# Mutating a minibinder against a RidA family protein

The target is a RidA family protein from Alphaproteobacteria.

Target sequence: MHRKIRPAELRTNPNYSHGIEVAPGNRFLAVAGQTGQRPDGSVPDGIAAQADLAWANVLTVLRETGMGPEHIVHYTSYIVSGVDTGPYDEARLRHLGAARPASTKIIVAGLARPELLCEVQAFAAAPVGTEEPVV

Starting minibinder sequence: GAVYKHSRIVQDDDFVAVVYRDADGKVVINAWYFTDDKNDVAQKTFTFDDADPDKKPDVTVETIKALLA

Folding the sequences together gives this model.
Amino acid sequence: MHRKIRPAELRTNPNYSHGIEVAPGNRFLAVAGQTGQRPDGSVPDGIAAQADLAWANVLTVLRETGMGPEHIVHYTSYIVSGVDTGPYDEARLRHLGAARPASTKIIVAGLARPELLCEVQAFAAAPVGTEEPVV
Amino acid sequence: GAVYKHSRIVQDDDFVAVVYRDADGKVVINAWYFTDDKNDVAQKTFTFDDADPDKKPDVTVETIKALLA
């Protein structure tokens, strides 16, 4: 497990850790920004379905290297201005479970395609030798 | 899967909860809260009926703090 950094001098926040410290001996994974796209490129209507897919896509990339949500070091949430953030946060919490990585949430004017409502990028780490093909 | 209504976040410095109605109109509160050392979070779920199942649940920070106490 990576060390969660929660300085007493900073306000407590149950959504994330203020920092995640990664010790030597870990391999690093950068997860490109994931949106609410299906494999065929189609995008479902509404923030709830898109957020669920975006987070599912993050987890899919993690699984390719034998990682899970507990290995996320930091993620950034991009949410289009005017979108109801409640359903996004529901999907985020459900996919993270008990994991509390470091986090940034940003409201943006738009994403690369006009139908996209959210995007998630992440960085993860796991001890060297934990990677394996998923059987 | 069940479709839920009125999903929103209720939180303070010690917990974050998703509040919604399930398919039967029951209020569901799925709360993540800090354990004693404030390093990790634990989860509890509360489910109940209220007087008006078609309306947005009236759940406050104070309600959830009382449930977690």
């Amino acid at each position: 497990m990576h060390r969660k950094i929660r300085p007493a001098e900073l306000r407590t926040n149950p959504n994330y850790s203020h920092g995640i410290e990664v010790a030597p001996g870990n391999r690093f994974l950068a997860v490109a920004g994931q949106t609410g796209q299906r494999p065929d490129g189609s995008v479902p209507d509404g923030i709830a379905a898109q957020a669920d897919l975006a987070w599912a896509n993050v987890l899919t990339v993690l699984r390719e290297t034998g990682m899970g949500p507990e290995h996320i070091v930091h993620y950034t949430s991009y949410i289009v201005s005017g979108v109801d953030t409640g359903p996004y946060d529901e999907a985020r919490l459900r996919h993270l479970g008990a994991a509390r990585p470091a986090s940034t949430k940003i409201i943006v004017a738009g994403l690369a395609r006009p139908e996209l409502l959210c995007e998630v990028q992440a960085f993860a780490a796991a001890p060297v030798g934990t990677e394996e093909p998923v059987v | 899967g069940a479709v839920y209504k009125h999903s929103r976040i209720v939180q303070d410095d010690d917990f974050v909860a998703v509040v919604y109605r399930d398919a039967d109109g029951k209020v569901v509160i799925n709360a993540w809260y800090f354990t004693d050392d404030k390093n990790d979070v634990a989860q509890k779920t509360f489910t109940f009926d209220d007087a008006d199942p078609d309306k947005k649940p009236d759940v406050t920070v104070e309600t959830i703090k009382a449930l977690l106490a």

Every structure and binding outcome here is a prediction from a modeled interface, and none is measured.

## Candidate 1: F15M

Binder Phe15, in the second strand, only grazes target Pro14. Replacing it with methionine is predicted to be severely damaging relative to the starting design, which remains the parent for the next mutation. The model cannot place this candidate reliably on the target. Since the ring makes so little contact, its value may lie in supporting the binder's own sheet.

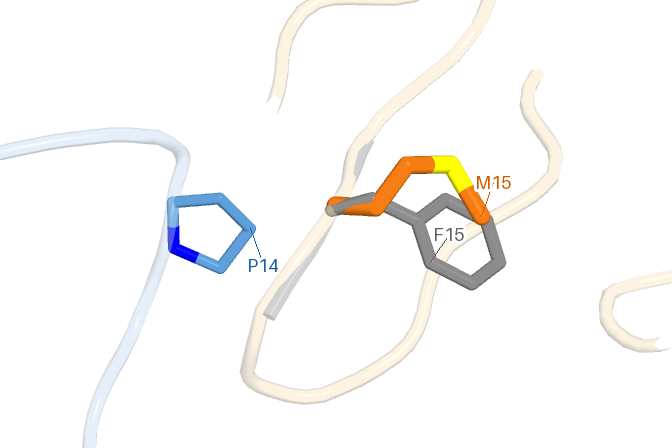
F15M beside target Pro14, with the old side chain in gray, the new one in orange and target residues in blue. Each close-up shows one of several predicted models, with close polar atoms joined by dashes; a bond that most other predictions lack is treated as absent in the text.

## Candidate 2: K38R

Binder Lys38 sits in a loop and hydrogen-bonds through its backbone to target Arg6. Arginine here is predicted to improve binding, and this candidate becomes the parent. The backbone bond survives, and a hydrogen bond to target Thr12 appears. Arginine keeps the positive charge while offering more reach and more donors, which plausibly helps it engage this target loop.

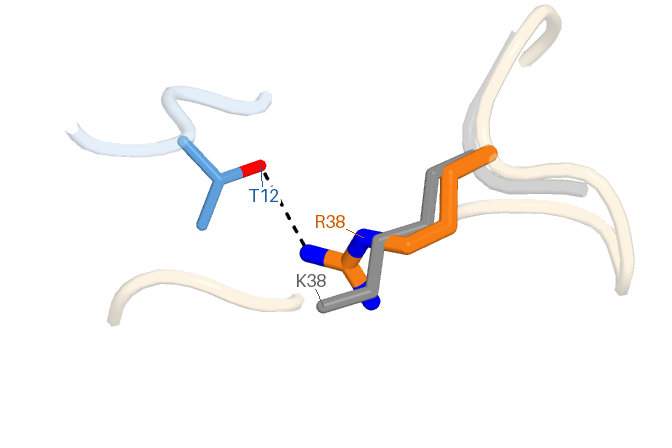
K38R with target Thr12.

## Candidate 3: R8H and Y20Q

Binder Arg8, in the first strand, lightly brushes target Gly86, while binder Tyr20, in the second, has no consistent partner. Together the mutations are predicted to be advantageous, and both are carried forward.

His8 still brushes target Gly86, and Gln20 just reaches target Glu90. Elsewhere, binder Arg38 rests against target Thr12, binder Asn39 gains a backbone hydrogen bond to target Lys4, and binder Phe34 loses target Arg6. The benefit may be indirect, and neither mutation can be credited alone.

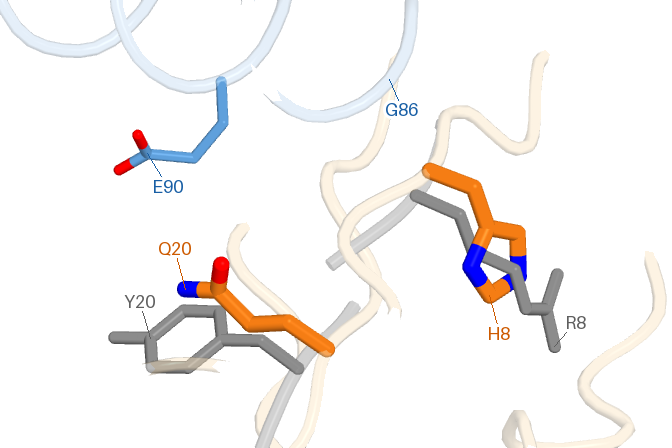
R8H and Y20Q with target Gly86 and Glu90.

## Candidate 4: V18M and Q20Y

In the binder's second strand, Val18 lies against target Glu90, a helix residue that Gln20 only skims. The pair, which restores the original tyrosine, is predicted to bind more weakly than the parent and is dropped.

Met18 reaches target Leu93 and Arg94 instead, and Tyr20 has no lasting contact. Binder Tyr4, Ser7 and Ile9 gain contacts along the helix, but Ser7 leaves target Pro87 and binder Asn39 loses its bond to target Lys4. This suggests a less favorable seating, to which either mutation could contribute.

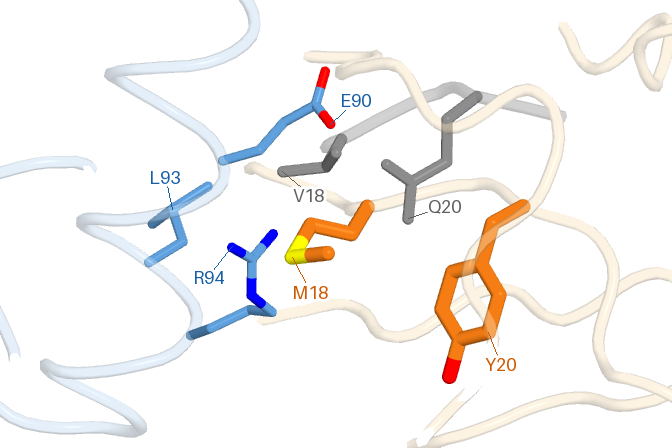
V18M and Q20Y with target Glu90, Leu93 and Arg94.

## Candidate 5: F34H

Binder Phe34, in the third strand, covers the target loop at Thr12, Asn13 and Pro14. Histidine is predicted to impair binding sharply, so the parent stands. His34 hydrogen-bonds to target Arg6 but gives up all three loop contacts, and binder Arg38 no longer rests on target Thr12. One polar bond apparently cannot replace the broad nonpolar face of a phenyl ring.

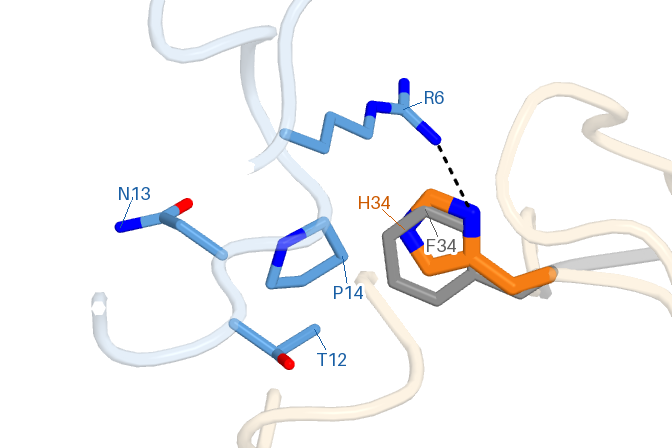
F34H with target Arg6, Thr12, Asn13 and Pro14.

## Candidate 6: D13Y

From a binder loop, Asp13 lies alongside target Arg11 and forms a salt bridge with it. The tyrosine candidate is predicted to bind far more weakly and is set aside. Tyr13 still contacts target Arg11 and hydrogen-bonds to it, but the charge pairing is gone. Binder Phe34 also slips off target Thr12. The lost negative charge is a likely cause, perhaps compounded by the added bulk.

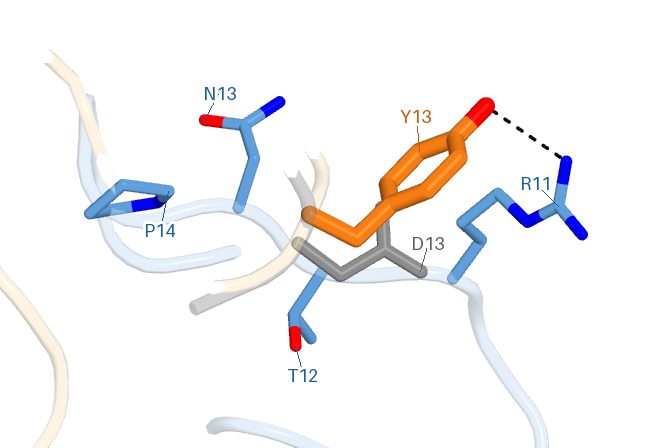
D13Y with target Arg11, Thr12, Asn13 and Pro14.

## Candidate 7: H8L

Binder His8 has only a glancing contact with target Gly86, on the helix. Leucine is predicted to be damaging, and histidine stays. Leu8 finds no regular partner, while binder Phe34 regains target Arg6. These small contact changes do not explain the loss.

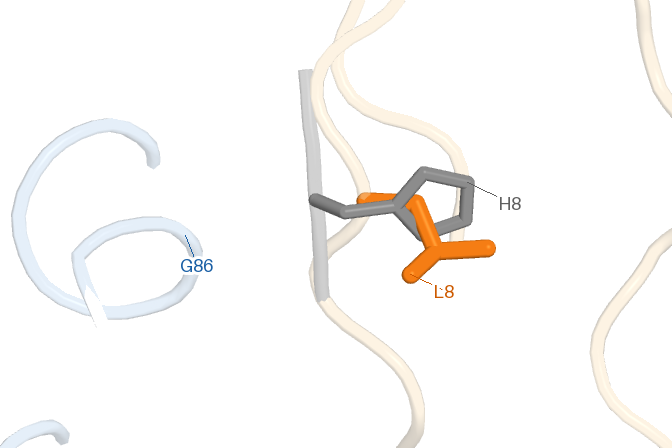
H8L with target Gly86.

## Candidate 8: F15Y

This mutation adds a hydroxyl to binder Phe15, at the fringe of target Pro14. It is predicted to be tolerated, with no clear gain, so the parent is unchanged. Tyr15 keeps the faint contact. Binder Asp13 and Phe34 each gain a partner, while binder Val16 loses target Leu93 and binder Arg38 loses target Arg6 and Thr12. The contrast with methionine suggests that an aromatic ring is what matters here.

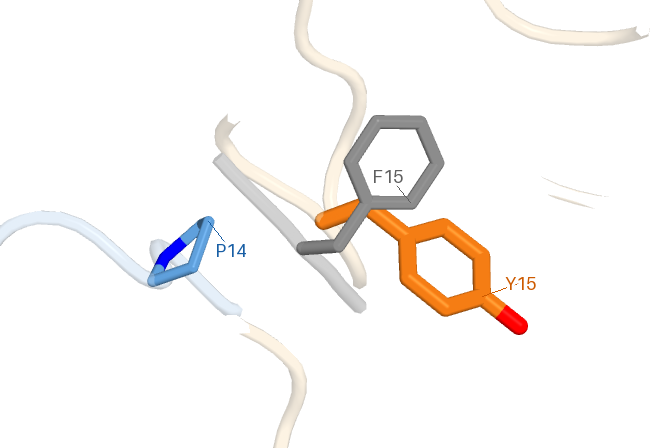
F15Y with target Pro14.

## Candidate 9: D40G

Binder Asp40, in a loop, forms a salt bridge with Lys4 on a target strand. Glycine is predicted to impair binding severely and is not kept. No dependable bound arrangement emerges. Removing the side chain eliminates the charge pair and probably loosens the loop that also carries binder Arg38, so both effects may count.

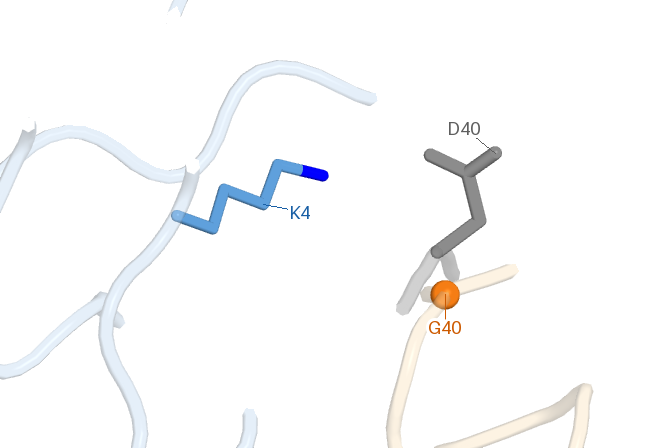
D40G with target Lys4.

## Candidate 10: V18K

Binder Val18 presents a small nonpolar side chain to target Glu90. With lysine in its place, the candidate is predicted to bind much more weakly, and the parent is retained. Its position on the target is uncertain. Although lysine could in principle pair with the glutamate, a long, charged side chain probably fits poorly where the sheet lies close to the helix.

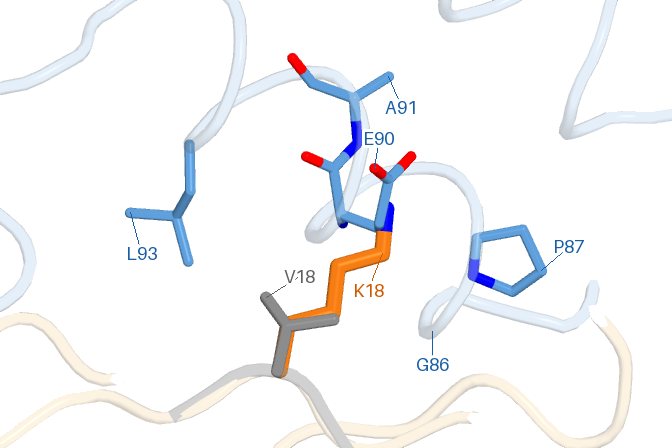
V18K laid onto the parent's pose, with target Gly86, Pro87, Glu90, Ala91 and Leu93.

## Candidate 11: H8Y and D13F

Binder His8 skims target Gly86, and binder Asp13 makes the salt bridge to target Arg11. Installing tyrosine and phenylalanine together is predicted to be highly damaging, and neither is kept. The model yields no trustworthy complex. Losing the charge at binder position 13 would fit the D13Y result, but the share due to H8Y is unknown.

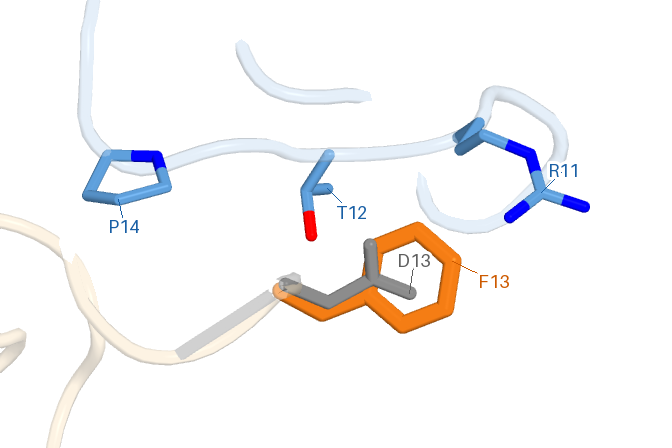
D13F with target Arg11, Thr12 and Pro14.

## Candidate 12: D12N

Binder Asp12, in the first strand, makes marginal contact with target Pro14. Its neutral counterpart, asparagine, is predicted to leave binding about the same and is not adopted. Asn12 remains peripheral, and binder Phe34 picks up target Arg6. Unlike its neighbor Asp13, this aspartate has no salt bridge to the target, which may be why its charge is dispensable.

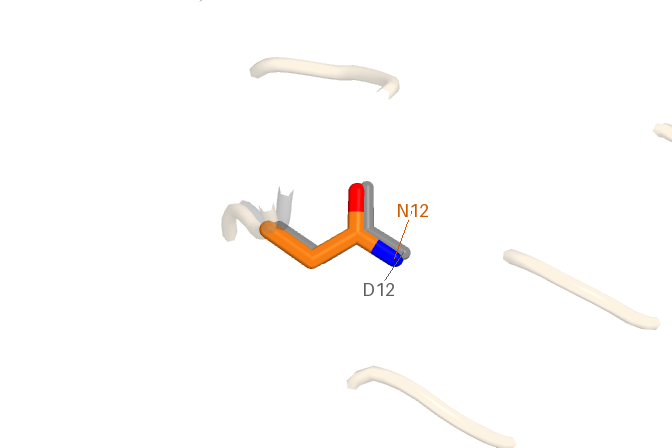
D12N, with no target residue close enough to be drawn.

## Candidate 13: F34L

Here leucine replaces binder Phe34, the ring spanning target Thr12, Asn13 and Pro14. The candidate is predicted to bind far more weakly than the parent and is discarded. Leu34 holds target Thr12 and Pro14 but misses Asn13, and new contacts from binder Asp13, Trp32 and Arg38 do not compensate. Read with F34H, this suggests the site needs a side chain that is both nonpolar and broadly flat.

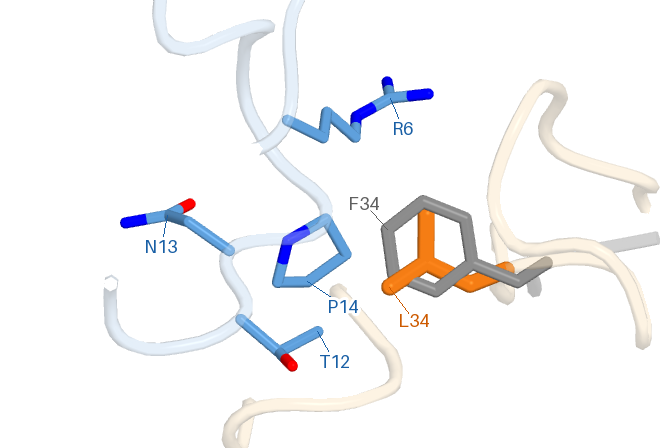
F34L with target Arg6, Thr12, Asn13 and Pro14.

## Candidate 14: F15T

Binder Phe15, with its slight contact to target Pro14, becomes a small, branched threonine. This is predicted to impair binding greatly, so phenylalanine stays. Thr15 still grazes the proline, and binder Trp32 and Phe34 even gain contacts with target Arg100 and Arg6, respectively. The contacts do not account for the outcome, but the pattern across methionine, tyrosine and threonine points to a structural role for the ring.

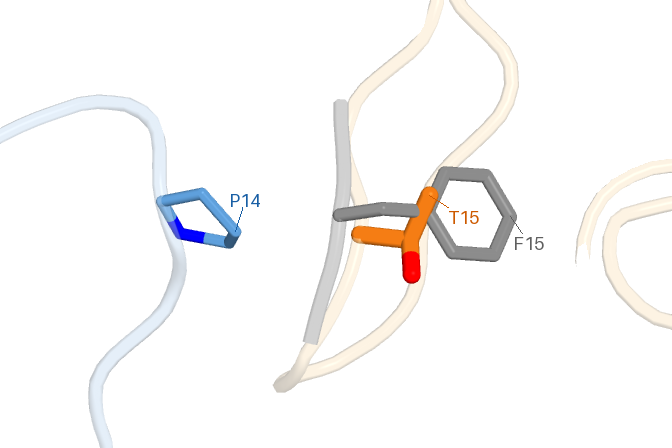
F15T with target Pro14.

## Candidate 15: V16I and V18I

In the binder's second strand, Val16 nestles among target Pro14, Asn15 and Leu93, while Val18 meets target Glu90. Enlarging both to isoleucine is predicted to be very damaging, and the valines are retained. The candidate cannot be docked with any certainty. Each mutation adds just one carbon, so there may be little spare room here, though the pair does not reveal which position is sensitive.

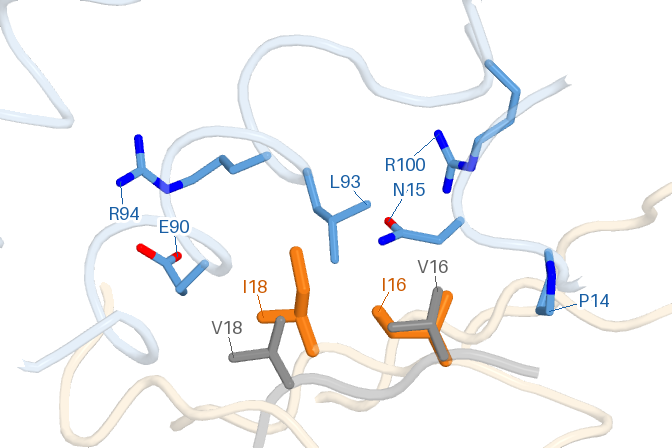
V16I and V18I with target Pro14, Asn15, Glu90, Leu93, Arg94 and Arg100.

## Candidate 16: Q11K

Binder Gln11, in the first strand, hydrogen-bonds to target Asn15. Lysine is predicted to be tolerated without improving on the parent, which stays in place. Lys11 only brushes the asparagine, and binder Phe34 adds target Arg6. The lost hydrogen bond seems to contribute little, perhaps because water can satisfy the same groups.

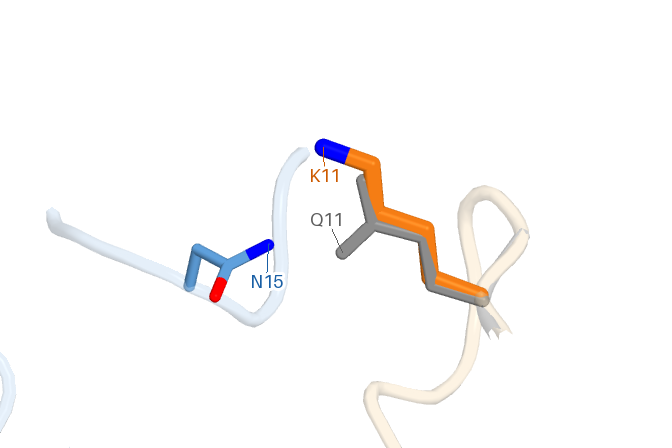
Q11K with target Asn15.

## Candidate 17: D12N and D14F

Binder Asp12 and the loop residue Asp14 both sit at the edge of target Pro14. Mutating the two is predicted to have little effect on binding, and the parent is kept. Asn12 and Phe14 remain marginal, while target Thr12 gains contact with binder Asp13 and loses it with binder Arg38. Since D12N alone is also neutral, the added ring appears to find no useful surface.

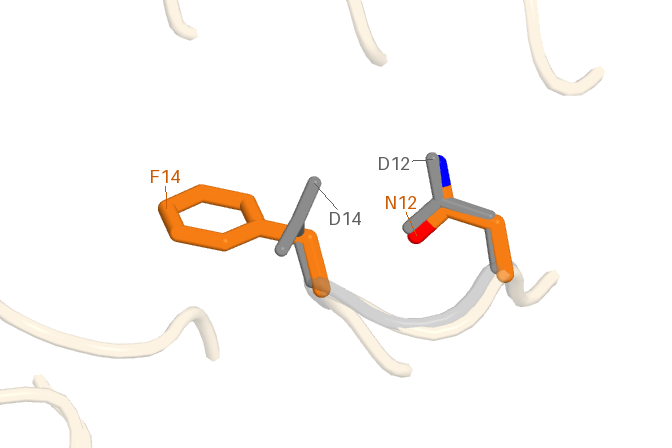
D12N and D14F, with no target residue close enough to be drawn.

## Candidate 18: S7T

Binder Ser7, in a loop just before the first strand, rests against target Pro87. Threonine is predicted to bind more tightly, making this candidate the new parent. Thr7 contacts both target Pro87 and Glu90, and its extra methyl group plausibly fills space along the helix. Binder Phe34 also regains target Arg6, but that happens in neutral and damaging candidates too, so it is a less likely explanation.

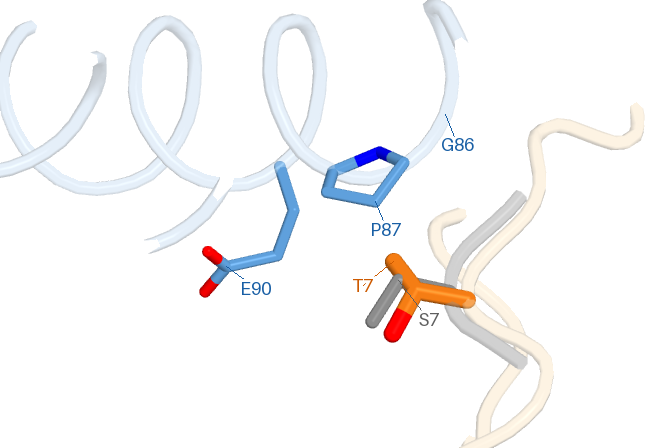
S7T with target Gly86, Pro87 and Glu90.

## Candidate 19: F34H

In the Thr7 parent, binder Phe34 touches target Arg6, Thr12, Asn13 and Pro14. Histidine in this background is predicted to impair binding and is rejected. His34 again trades the loop contacts for a hydrogen bond to target Arg6. Binder Trp32 also loses target Ala98, binder Arg38 its backbone bond to target Arg6, and binder Asp40 its salt bridge to target Lys4. The phenyl ring may therefore help seat its neighbors as well.

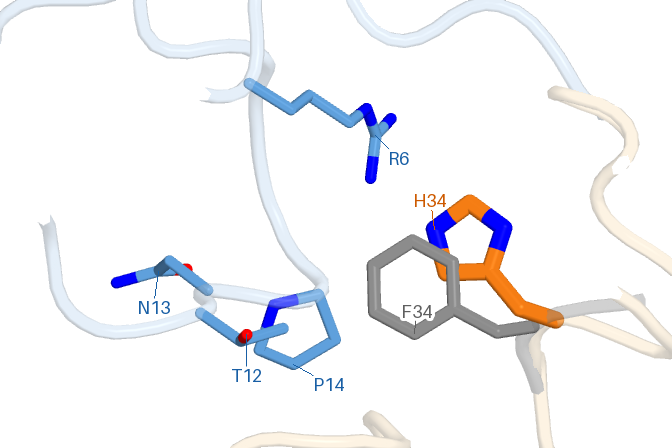
F34H with target Arg6, Thr12, Asn13 and Pro14.

## The resulting design

The best design overall is candidate 18, carrying S7T, R8H, Y20Q and K38R. It is predicted to bind far more tightly than the starting design, with a confidently modeled interface.

Final sequence: GAVYKHTHIVQDDDFVAVVQRDADGKVVINAWYFTDDRNDVAQKTFTFDDADPDKKPDVTVETIKALLA

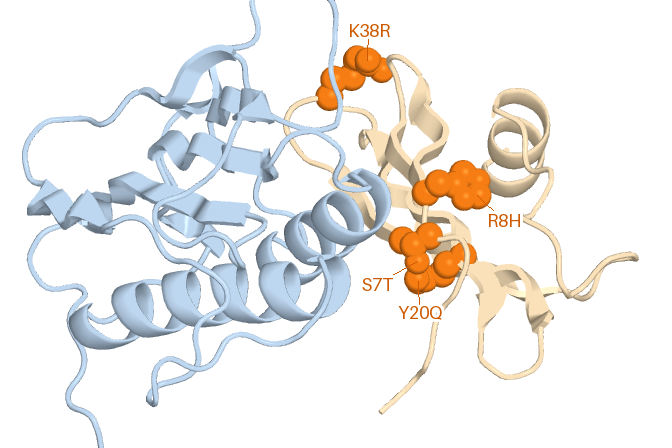
The whole final complex, with the target in pale blue, the binder in pale orange and the side chains that differ from the start as orange spheres.

## What this target wants from a binder

The predictions favor a broad nonpolar ring against target Arg6 and the Thr12–Pro14 loop. Binder Phe34 supplies it, and neither histidine nor leucine substitutes. They also favor acidic side chains at binder positions 13 and 40, paired with target Arg11 and Lys4. Arginine is preferred over lysine at binder position 38, although only its backbone bond to target Arg6 persists in the final model.

Along the target helix, compact side chains fare best: binder Thr7 against target Pro87 and Glu90, binder Val16 between target Leu93 and the Pro14–Asn15 loop segment, and binder Val18 against target Glu90. Binder Ile9 meets target Asp89, binder Trp32 covers target Leu93, Gly97 and Ala98, and binder Val41 meets target Ala98 and Arg100, but these three are never mutated, so their preferences are untested.

On the binder's periphery, the predictions favor phenylalanine or tyrosine at position 15, and His8 with Gln20 as a pair. Positions 11, 12 and 14 accept the mutations tried without benefit. The changes to avoid are removing either salt bridge, giving up the ring at 15 or 34, putting leucine at 8 or lysine at 18, and enlarging both valines of the second strand together.